User: The target is an archaeal CYTH domain-containing protein. What site does this 90-residue minibinder cover?

Target sequence: MDRERNKIIIFIKLKYLIISMNIEVELRTFLTKEKYAELLEFFNRNGSFMSTEKQETHYLNTSEDLRIQKNDFFAKIWMKKGKLHDEAREEIEVHFQKEDFAKIENICTTIGLTPKIKWYRTRITFAWEGISVMIDDTKGYGYILELEKMSTEEKKEQDLSLLKKKLQQLQIPLSTKEEFEQKFKDYEQKWEIQTK

Starting binder: MSEREGDRRLLDEIRNRPADSPEWENVAEIPIPDLDALVLVYAANNGRPWVMVFVSRPGRPIRHRPVPFRLDMTAEELARNILEAVRRLL

Predicted starting complex, target first:
């Protein structure tokens, strides 16, 4: 009887990995429901499907930034210590089997840690014209397009311009930081009604 | 076991999964001692193989990214695609 993991442990030699000073450039913007459907059809025809994944995240009612999550791979609980705007916040993260999420949730609620909000996200990822495309449906919050490309400090402005051109090609305006902040505030107040 | 044999075993594990196996399964762990990191490889099959990698480092949130996969790819190509995904997560 073997109680160890059923995983194949494979030693792929990664010592030839040339690590450069890579950075990611990204743009995020809200989509209408109609544009979300249009883009899914567009990328199914013109891109390469990579994955779909779902997650459910609970932001708990503590002064600490404590969260629990279930996703398609595992469950987790994690906390960021310190103040929200501190430059470097320590994170403490523990993973569990995804089947144990209900137990984690029950422990939290039993001791009075209930959700401030719950986040239900479905993400579909495509590769398209050398960039990564993530199309998110976060229930009750909205639809989001994220475009992402690997870059360098030298090329980051050029690559960001490239992403803006791709967004223009898709005929989608770029959402402002203020729009994202307001949407999140609205969701905090209404999430229970809007996620039913 | 050589690196090439490990790469071949991983390729076979992924491409030989039953076509109606949609649940993600952890199929490989790849230590990177020089970076104090552990790479986790997950696979599923819902008509075609899907591959996801995670990079775990102490004191950091785990990050993950899908890996391009084709049934006709070589083990060398798979290893390169995993390496590229890992590079993006570091």
């Amino acid at each position: 009887m073997d109680r160890e993991r059923n995983k194949i442990i494979i030693f792929i030699k990664l010592k030839y990995l040339i690590i450069s000073m890579n950075i990611e450039v990204e743009l995020r913007t809200f989509l209408t429901k109609e544009k979300y459907a249009e883009l899914l059809e567009f990328f199914n025809r013109n891109g390469s499907f990579m994955s779909t994944e779902k997650q459910e995240t609970h932001y708990l009612n503590t002064s600490e930034d404590l969260r629990i999550q279930k996703n398609d791979f595992f469950a987790k609980i994690w906390m960021k210590k310190g103040k929200l705007h501190d430059e470097a916040r320590e994170e403490i993260e523990v993973h569990f089997q995804k089947e144990d999420f209900a137990k984690i949730e029950n422990i939290c609620t039993t001791i009075g840690l209930t959700p401030k909000i719950k986040w239900y996200r479905t993400r579909i990822t495509f590769a398209w014209e050398g960039i990564s495309v993530m199309i998110d449906d976060t229930k009750g919050y909205g639809y989001i397009l994220e475009l992402e490309k690997m870059s360098t400090e030298e090329k980051k402005e050029q690559d960001l311009s490239l992403l803006k051109k791709k967004l223009q090609q898709l005929q989608i305006p770029l959402s402002t930081k203020e729009e994202f902040e307001q949407k999140f505030k609205d969701y905090e107040q209404k999430w229970e009604i809007q996620t039913k | 076991m050589s690196e090439r044999e490990g790469d071949r075993r991983l390729l076979d594990e992924i491409r030989n999964r039953p076509a109606d196996s949609p649940e993600w399964e952890n199929v490989a762990e790849i230590p990177i001692p020089d970076l104090d990191a552990l790479v986790l490889v997950y696979a599923a099959n819902n008509g075609r193989p899907w591959v996801m990698v995670f990079v775990s480092r102490p004191g950091r949130p785990i990050r993950h990214r899908p890996v391009p996969f084709r049934l006709d790819m070589t083990a060398e190509e798979l290893a390169r695609n995993i390496l590229e995904a890992v590079r993006r997560l570091l």

Reply: The binder's first strand pairs with the target's strand at Ile8 and Ile10, with the binder's helices lying against this hydrophobic stretch as far as target Leu17. Its other strands cover target Phe49, Met50, Phe73 and Phe74 and reach several glutamates. All structures and binding outcomes here are computed predictions, and none is a measurement. Each trial is compared with the template, meaning the best design so far.

User: Is the effect of binder proline 66 to valine on affinity positive, negative or null?

Reply: Negative, by prediction, so proline stays. In the binder's fourth strand, Pro66 rests against target Met50 and Thr125. The valine variant cannot be placed reliably on the target, so its contacts are unknown. Proline's restricted backbone may help hold this strand in shape.

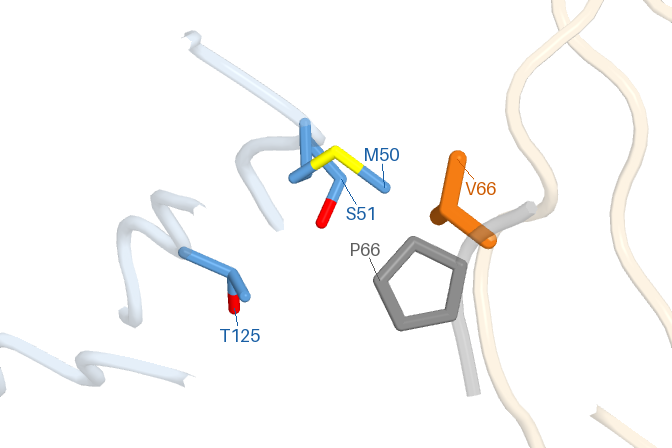
Proline 66 to valine, overlaid on the template's pose, with the old side chain gray, the new one orange, and target Met50, Ser51 and Thr125 blue. Each close-up shows one of several predicted models, with close polar atoms joined by dashes; the discussion ignores those that don't recur across predictions.

User: How does tryptophan 50 to alanine affect the bound state?

Reply: The modelled bound state is greatly stabilised, and this becomes the template. Trp50, in the third strand, lies against target Phe49 and Thr52, whereas alanine only grazes Phe49, Met50 and Ser51. Binder Arg48 gains a hydrogen bond to target Asn44, and binder Arg88 a salt bridge to target Glu148. The bulky indole may keep the surrounding surfaces from settling together.

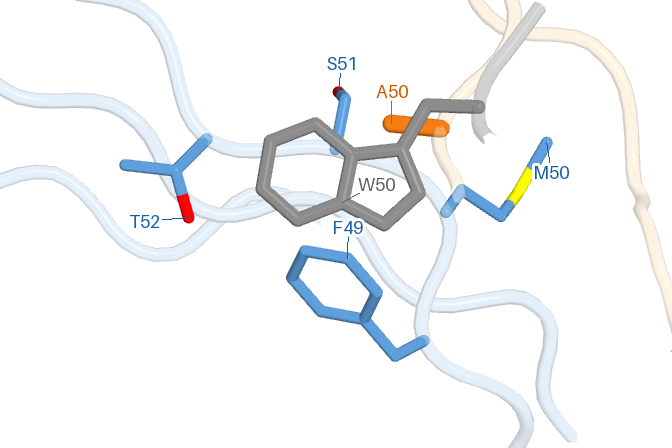
Tryptophan 50 to alanine, with target Phe49, Met50, Ser51 and Thr52.

User: Does methionine 52 to threonine make it bind better?

Reply: No, predicted binding is worse, and methionine stays. Both side chains reach target Phe73 from the third strand, and the variant even adds contacts elsewhere, so contacts alone do not explain the drop. Long, flexible methionine may fit the ring better than short, polar threonine.

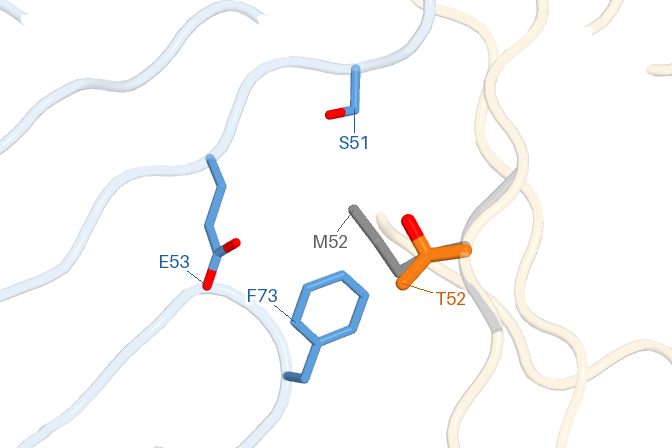
Methionine 52 to threonine, with target Ser51, Glu53 and Phe73.

User: Does leucine 10 to tyrosine make it a weaker binder?

Reply: Yes, it is predicted to be far weaker, so leucine stays. Leu10, in the first helix, sits against target Ile10. With tyrosine, no dependable bound arrangement emerges. A larger ring with a polar tip probably fits poorly beside the paired strands.

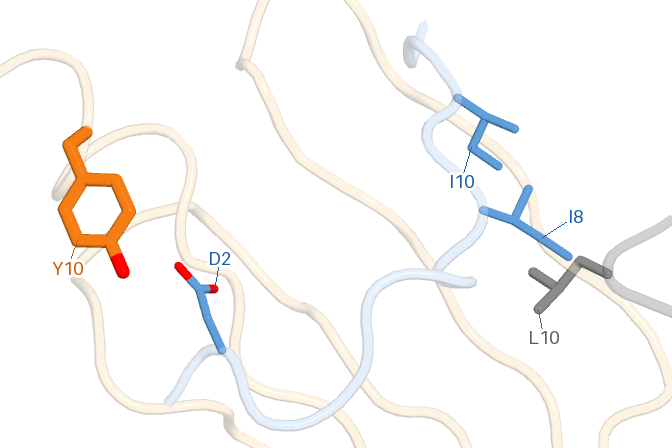
Leucine 10 to tyrosine, overlaid on the template's pose, with target Asp2, Ile8 and Ile10.

User: Is the effect of aspartate 7 to phenylalanine positive, negative or null?

Reply: Positive for predicted affinity, and the mutation joins Ala50 in the template. Asp7, in the first helix, hardly reaches target Ile10, while phenylalanine lies against both Ile10 and Ile12. The gain could come from that added packing or from removing a charge beside hydrophobic side chains.

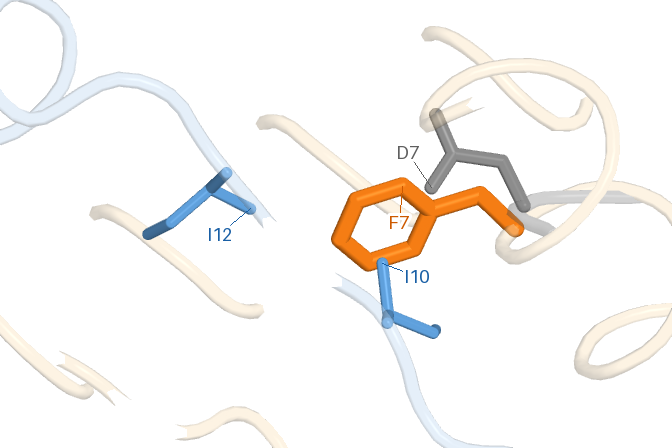
Aspartate 7 to phenylalanine, with target Ile10 and Ile12.

User: How would you characterise the impact of proline 49 to aspartate?

Reply: The modelled bound state is essentially unaltered, and the template stands. Binder Pro49, in the third strand, only brushes target Phe49, and aspartate finds no lasting partner, so little seems at stake.

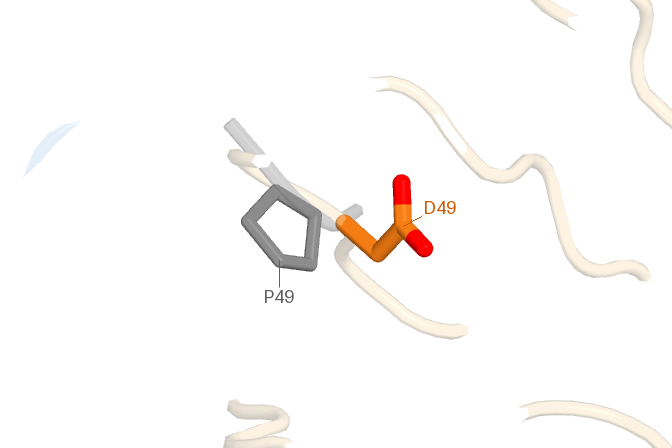
Proline 49 to aspartate, with no target residue near enough to draw.

User: Does alanine 50 to phenylalanine improve binding?

Reply: No, it is predicted to bind worse, so alanine stays. The ring meets target Phe49 and Met50, but binder Arg48 trades its hydrogen bond with target Asn44 for one to the Phe49 backbone. Binder Trp24 also loses target Ser51, and binder Glu25 loses target Arg5. Both aromatic residues trail alanine here, suggesting that bulk disturbs the neighbouring fit.

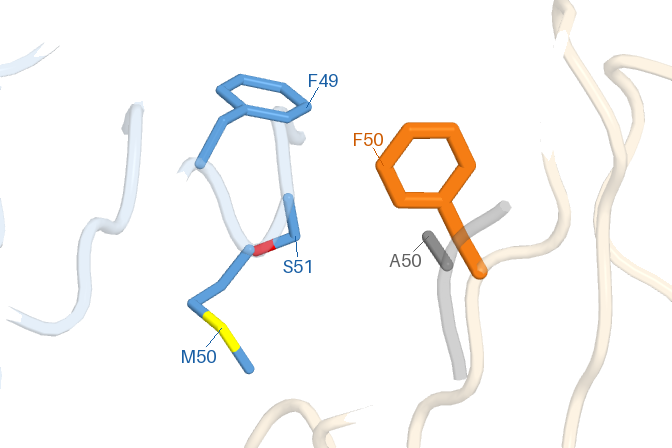
Alanine 50 to phenylalanine, with target Phe49, Met50 and Ser51.

User: Does glutamate 25 to glutamine weaken binding?

Reply: No, predicted binding is about the same, and glutamate stays. This first-strand residue loses its salt bridge to target Arg5, and neutral glutamine forms nothing steady instead. The bridge apparently contributes little, as is common when water competes for the charges.

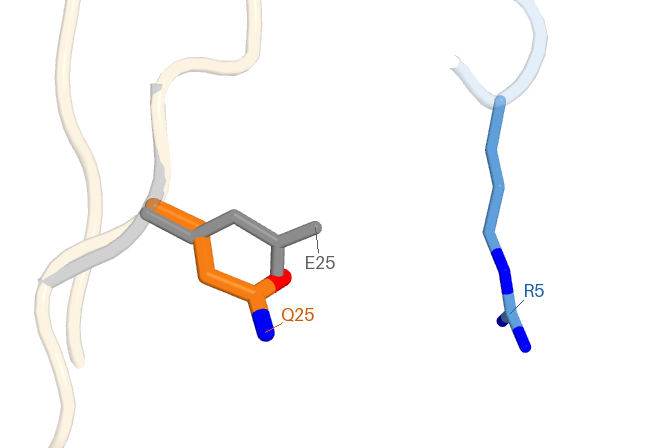
Glutamate 25 to glutamine, with target Arg5.

User: Is phenylalanine 7 to tyrosine positive, negative or null for affinity?

Reply: Roughly null in the prediction, so Phe7 remains. Tyrosine keeps the contact with target Ile10 but not Ile12, which suggests that touching both is unnecessary.

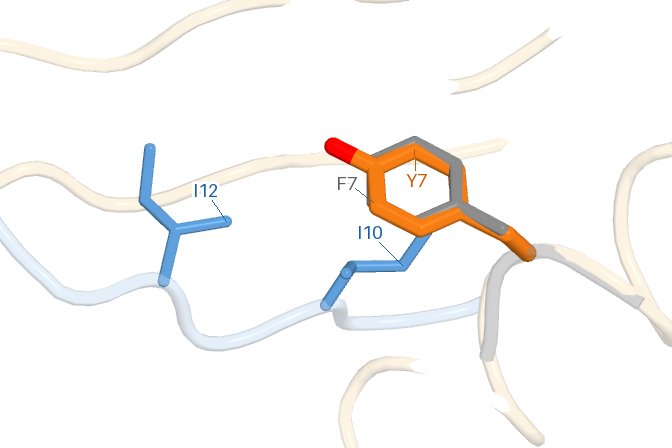
Phenylalanine 7 to tyrosine, with target Ile10 and Ile12.

User: What does asparagine 26 to glutamine do to the bound state?

Reply: Its computed stability hardly changes, and asparagine stays. Asn26, in the first strand, lies against target Lys7 and hydrogen bonds to it. The longer glutamine merely skims that lysine, so the bond looks dispensable.

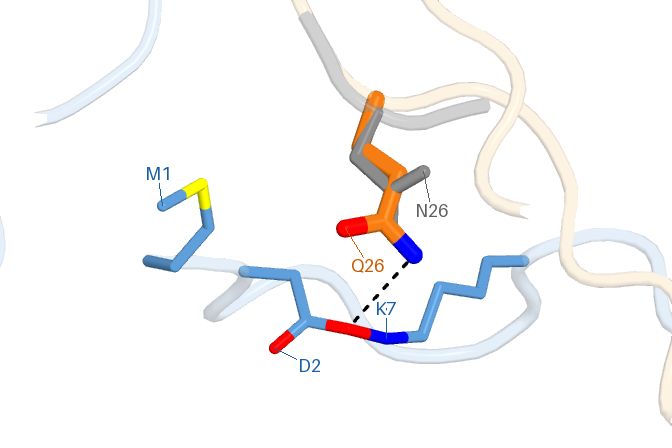
Asparagine 26 to glutamine, with target Met1, Asp2 and Lys7.

User: Does phenylalanine 54 to leucine make it bind better?

Reply: Yes, predicted binding goes up, and Leu54 enters the template. This third-strand position contacts target Phe73 and Phe74 either way. Binder Ile62 now reaches Phe74 too, binder Trp24 hydrogen bonds to the backbone of target Thr52, and binder Pro61 shifts from target Glu91 to Glu93. Smaller leucine may preserve the hydrophobic contact while letting its neighbours settle closer.

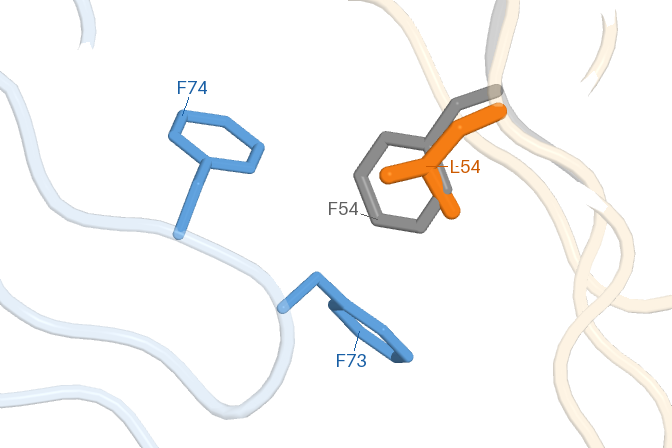
Phenylalanine 54 to leucine, with target Phe73 and Phe74.

User: Does arginine 63 to histidine make it a weaker binder?

Reply: No, expected binding is about unchanged, and arginine stays. Arg63, in the fourth strand, pairs with target Glu24 in the starting design but has no stable partner in the current template. Histidine has none either.

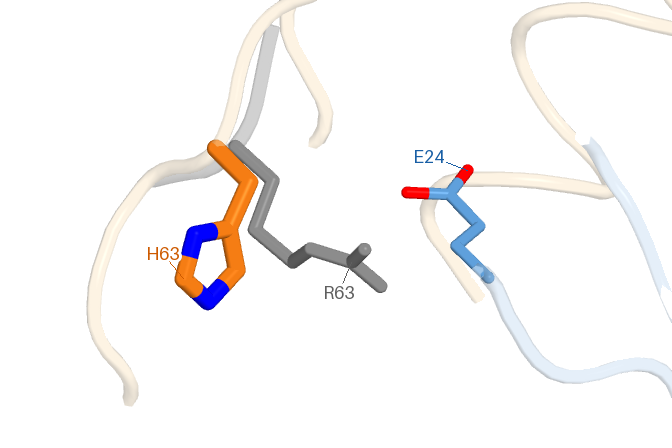
Arginine 63 to histidine, with target Glu24.

User: Is the effect of alanine 28 to threonine positive, negative or null?

Reply: Effectively null for predicted affinity, so alanine remains. From the first strand, Ala28 touches target Ile8, and threonine adds Ile10. Meanwhile binder Leu90 loses target Leu17, which may offset the added contact.

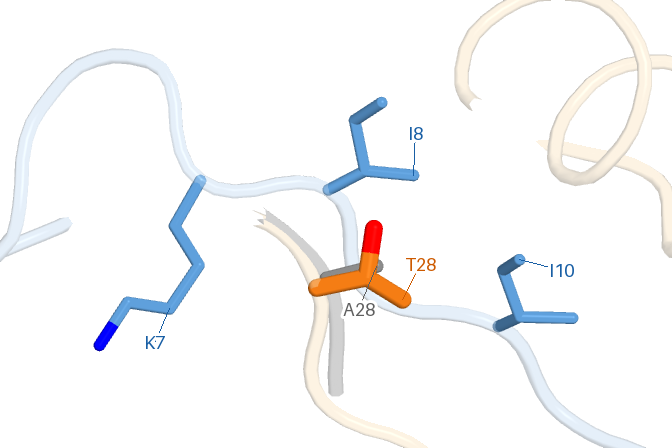
Alanine 28 to threonine, with target Lys7, Ile8 and Ile10.

User: How would you characterise the impact of arginine 87 to isoleucine?

Reply: The modelled complex is about as stable, and the template is kept. Arg87, in the second helix, lightly brushes the target between Tyr16 and Asn22. Isoleucine settles against target Leu17, as does binder Leu35, but binder Ile32 and Val86 lose that leucine. The hydrophobic packing seems simply to be redistributed.

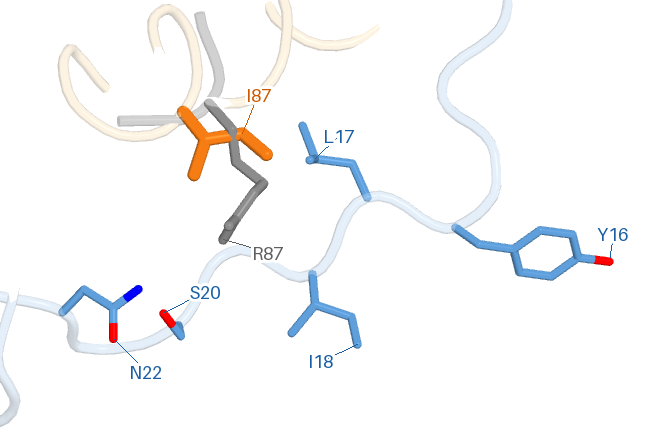
Arginine 87 to isoleucine, with target Tyr16, Leu17, Ile18, Ser20 and Asn22.

User: Does asparagine 16 to aspartate improve binding?

Reply: No, predicted binding stays about the same, and asparagine is retained. Neither residue holds a contact with the target from this first-helix position, so the new charge probably has little to act on.

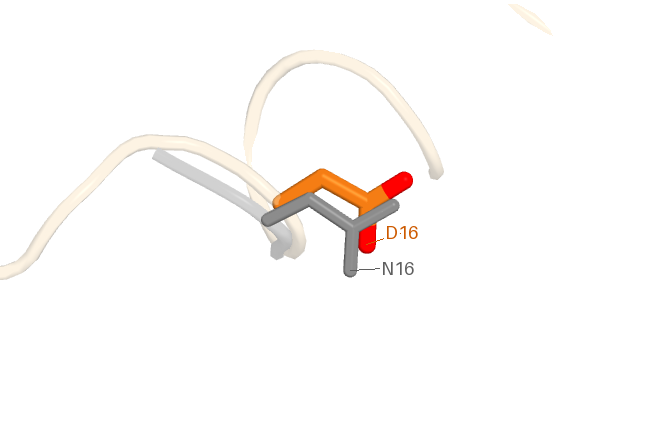
Asparagine 16 to aspartate, with no target residue close enough to show.

User: Does phenylalanine 7 to serine weaken binding?

Reply: No, computed binding is much the same, though the template keeps Phe7. Serine scarcely reaches target Ile10 and gives up Ile12. Since phenylalanine, tyrosine and serine perform alike, the earlier gain probably owes more to removing aspartate than to adding a ring.

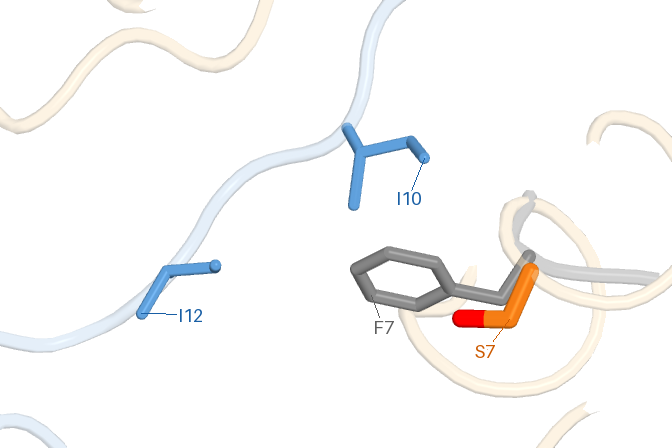
Phenylalanine 7 to serine, with target Ile10 and Ile12.

User: Is isoleucine 30 to valine positive, negative or null for affinity?

Reply: About null, as predicted, so isoleucine stays. Both branched side chains reach target Ile10 and Ile12 from the first strand, and isoleucine's extra carbon appears unnecessary.

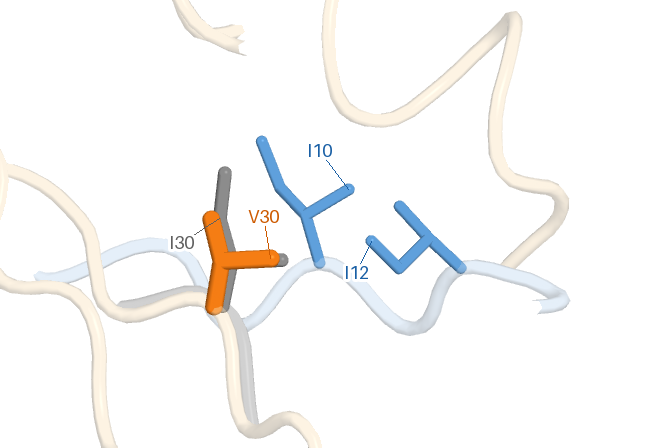
Isoleucine 30 to valine, with target Ile10 and Ile12.

User: Which design ranks best overall?

Reply: The one combining tryptophan 50 to alanine, aspartate 7 to phenylalanine and phenylalanine 54 to leucine. It is predicted to bind far better than the start, and its interface is modelled with confidence.

Final binder: MSEREGFRRLLDEIRNRPADSPEWENVAEIPIPDLDALVLVYAANNGRPAVMVLVSRPGRPIRHRPVPFRLDMTAEELARNILEAVRRLL

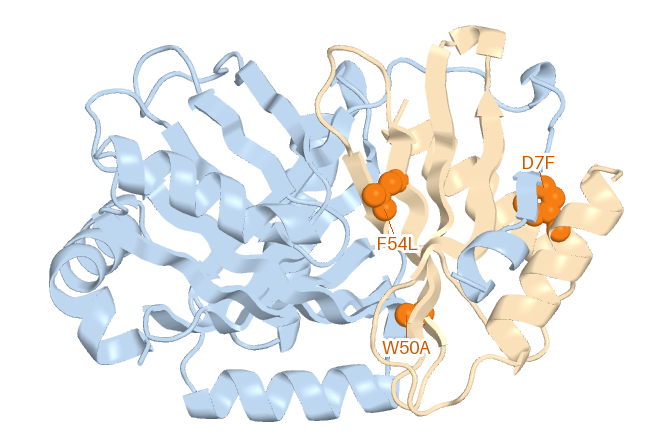
The whole final complex, with the target pale blue, the binder pale orange, and side chains that differ from the start as orange spheres.

User: What does this target want from a binder?

Reply: The predictions favor a paired strand flanked by well-fitted hydrophobic side chains. Binder Val27 and Glu29 make the backbone hydrogen bonds to target Ile8 and Ile10. Alongside, the binder does well with leucine at 10, isoleucine or valine at 30, and an uncharged residue at 7.

On the target's aromatic patches, they favor small alanine at binder position 50, facing Phe49, and methionine at 52 and leucine at 54, against Phe73. Binder Pro66 is worth keeping against target Met50. Binder Trp24 on target Phe73, and binder Arg65 pairing with target Glu24 and Glu148, also support the modelled interface, though no trial tests them.

In the binder, the predictions argue against aromatic bulk at 10, 50 and 54, aspartate at 7, threonine at 52 and valine at 66. The polar swaps at 16, 25, 26 and 63 matter little, and an added contact does not by itself mean better predicted binding.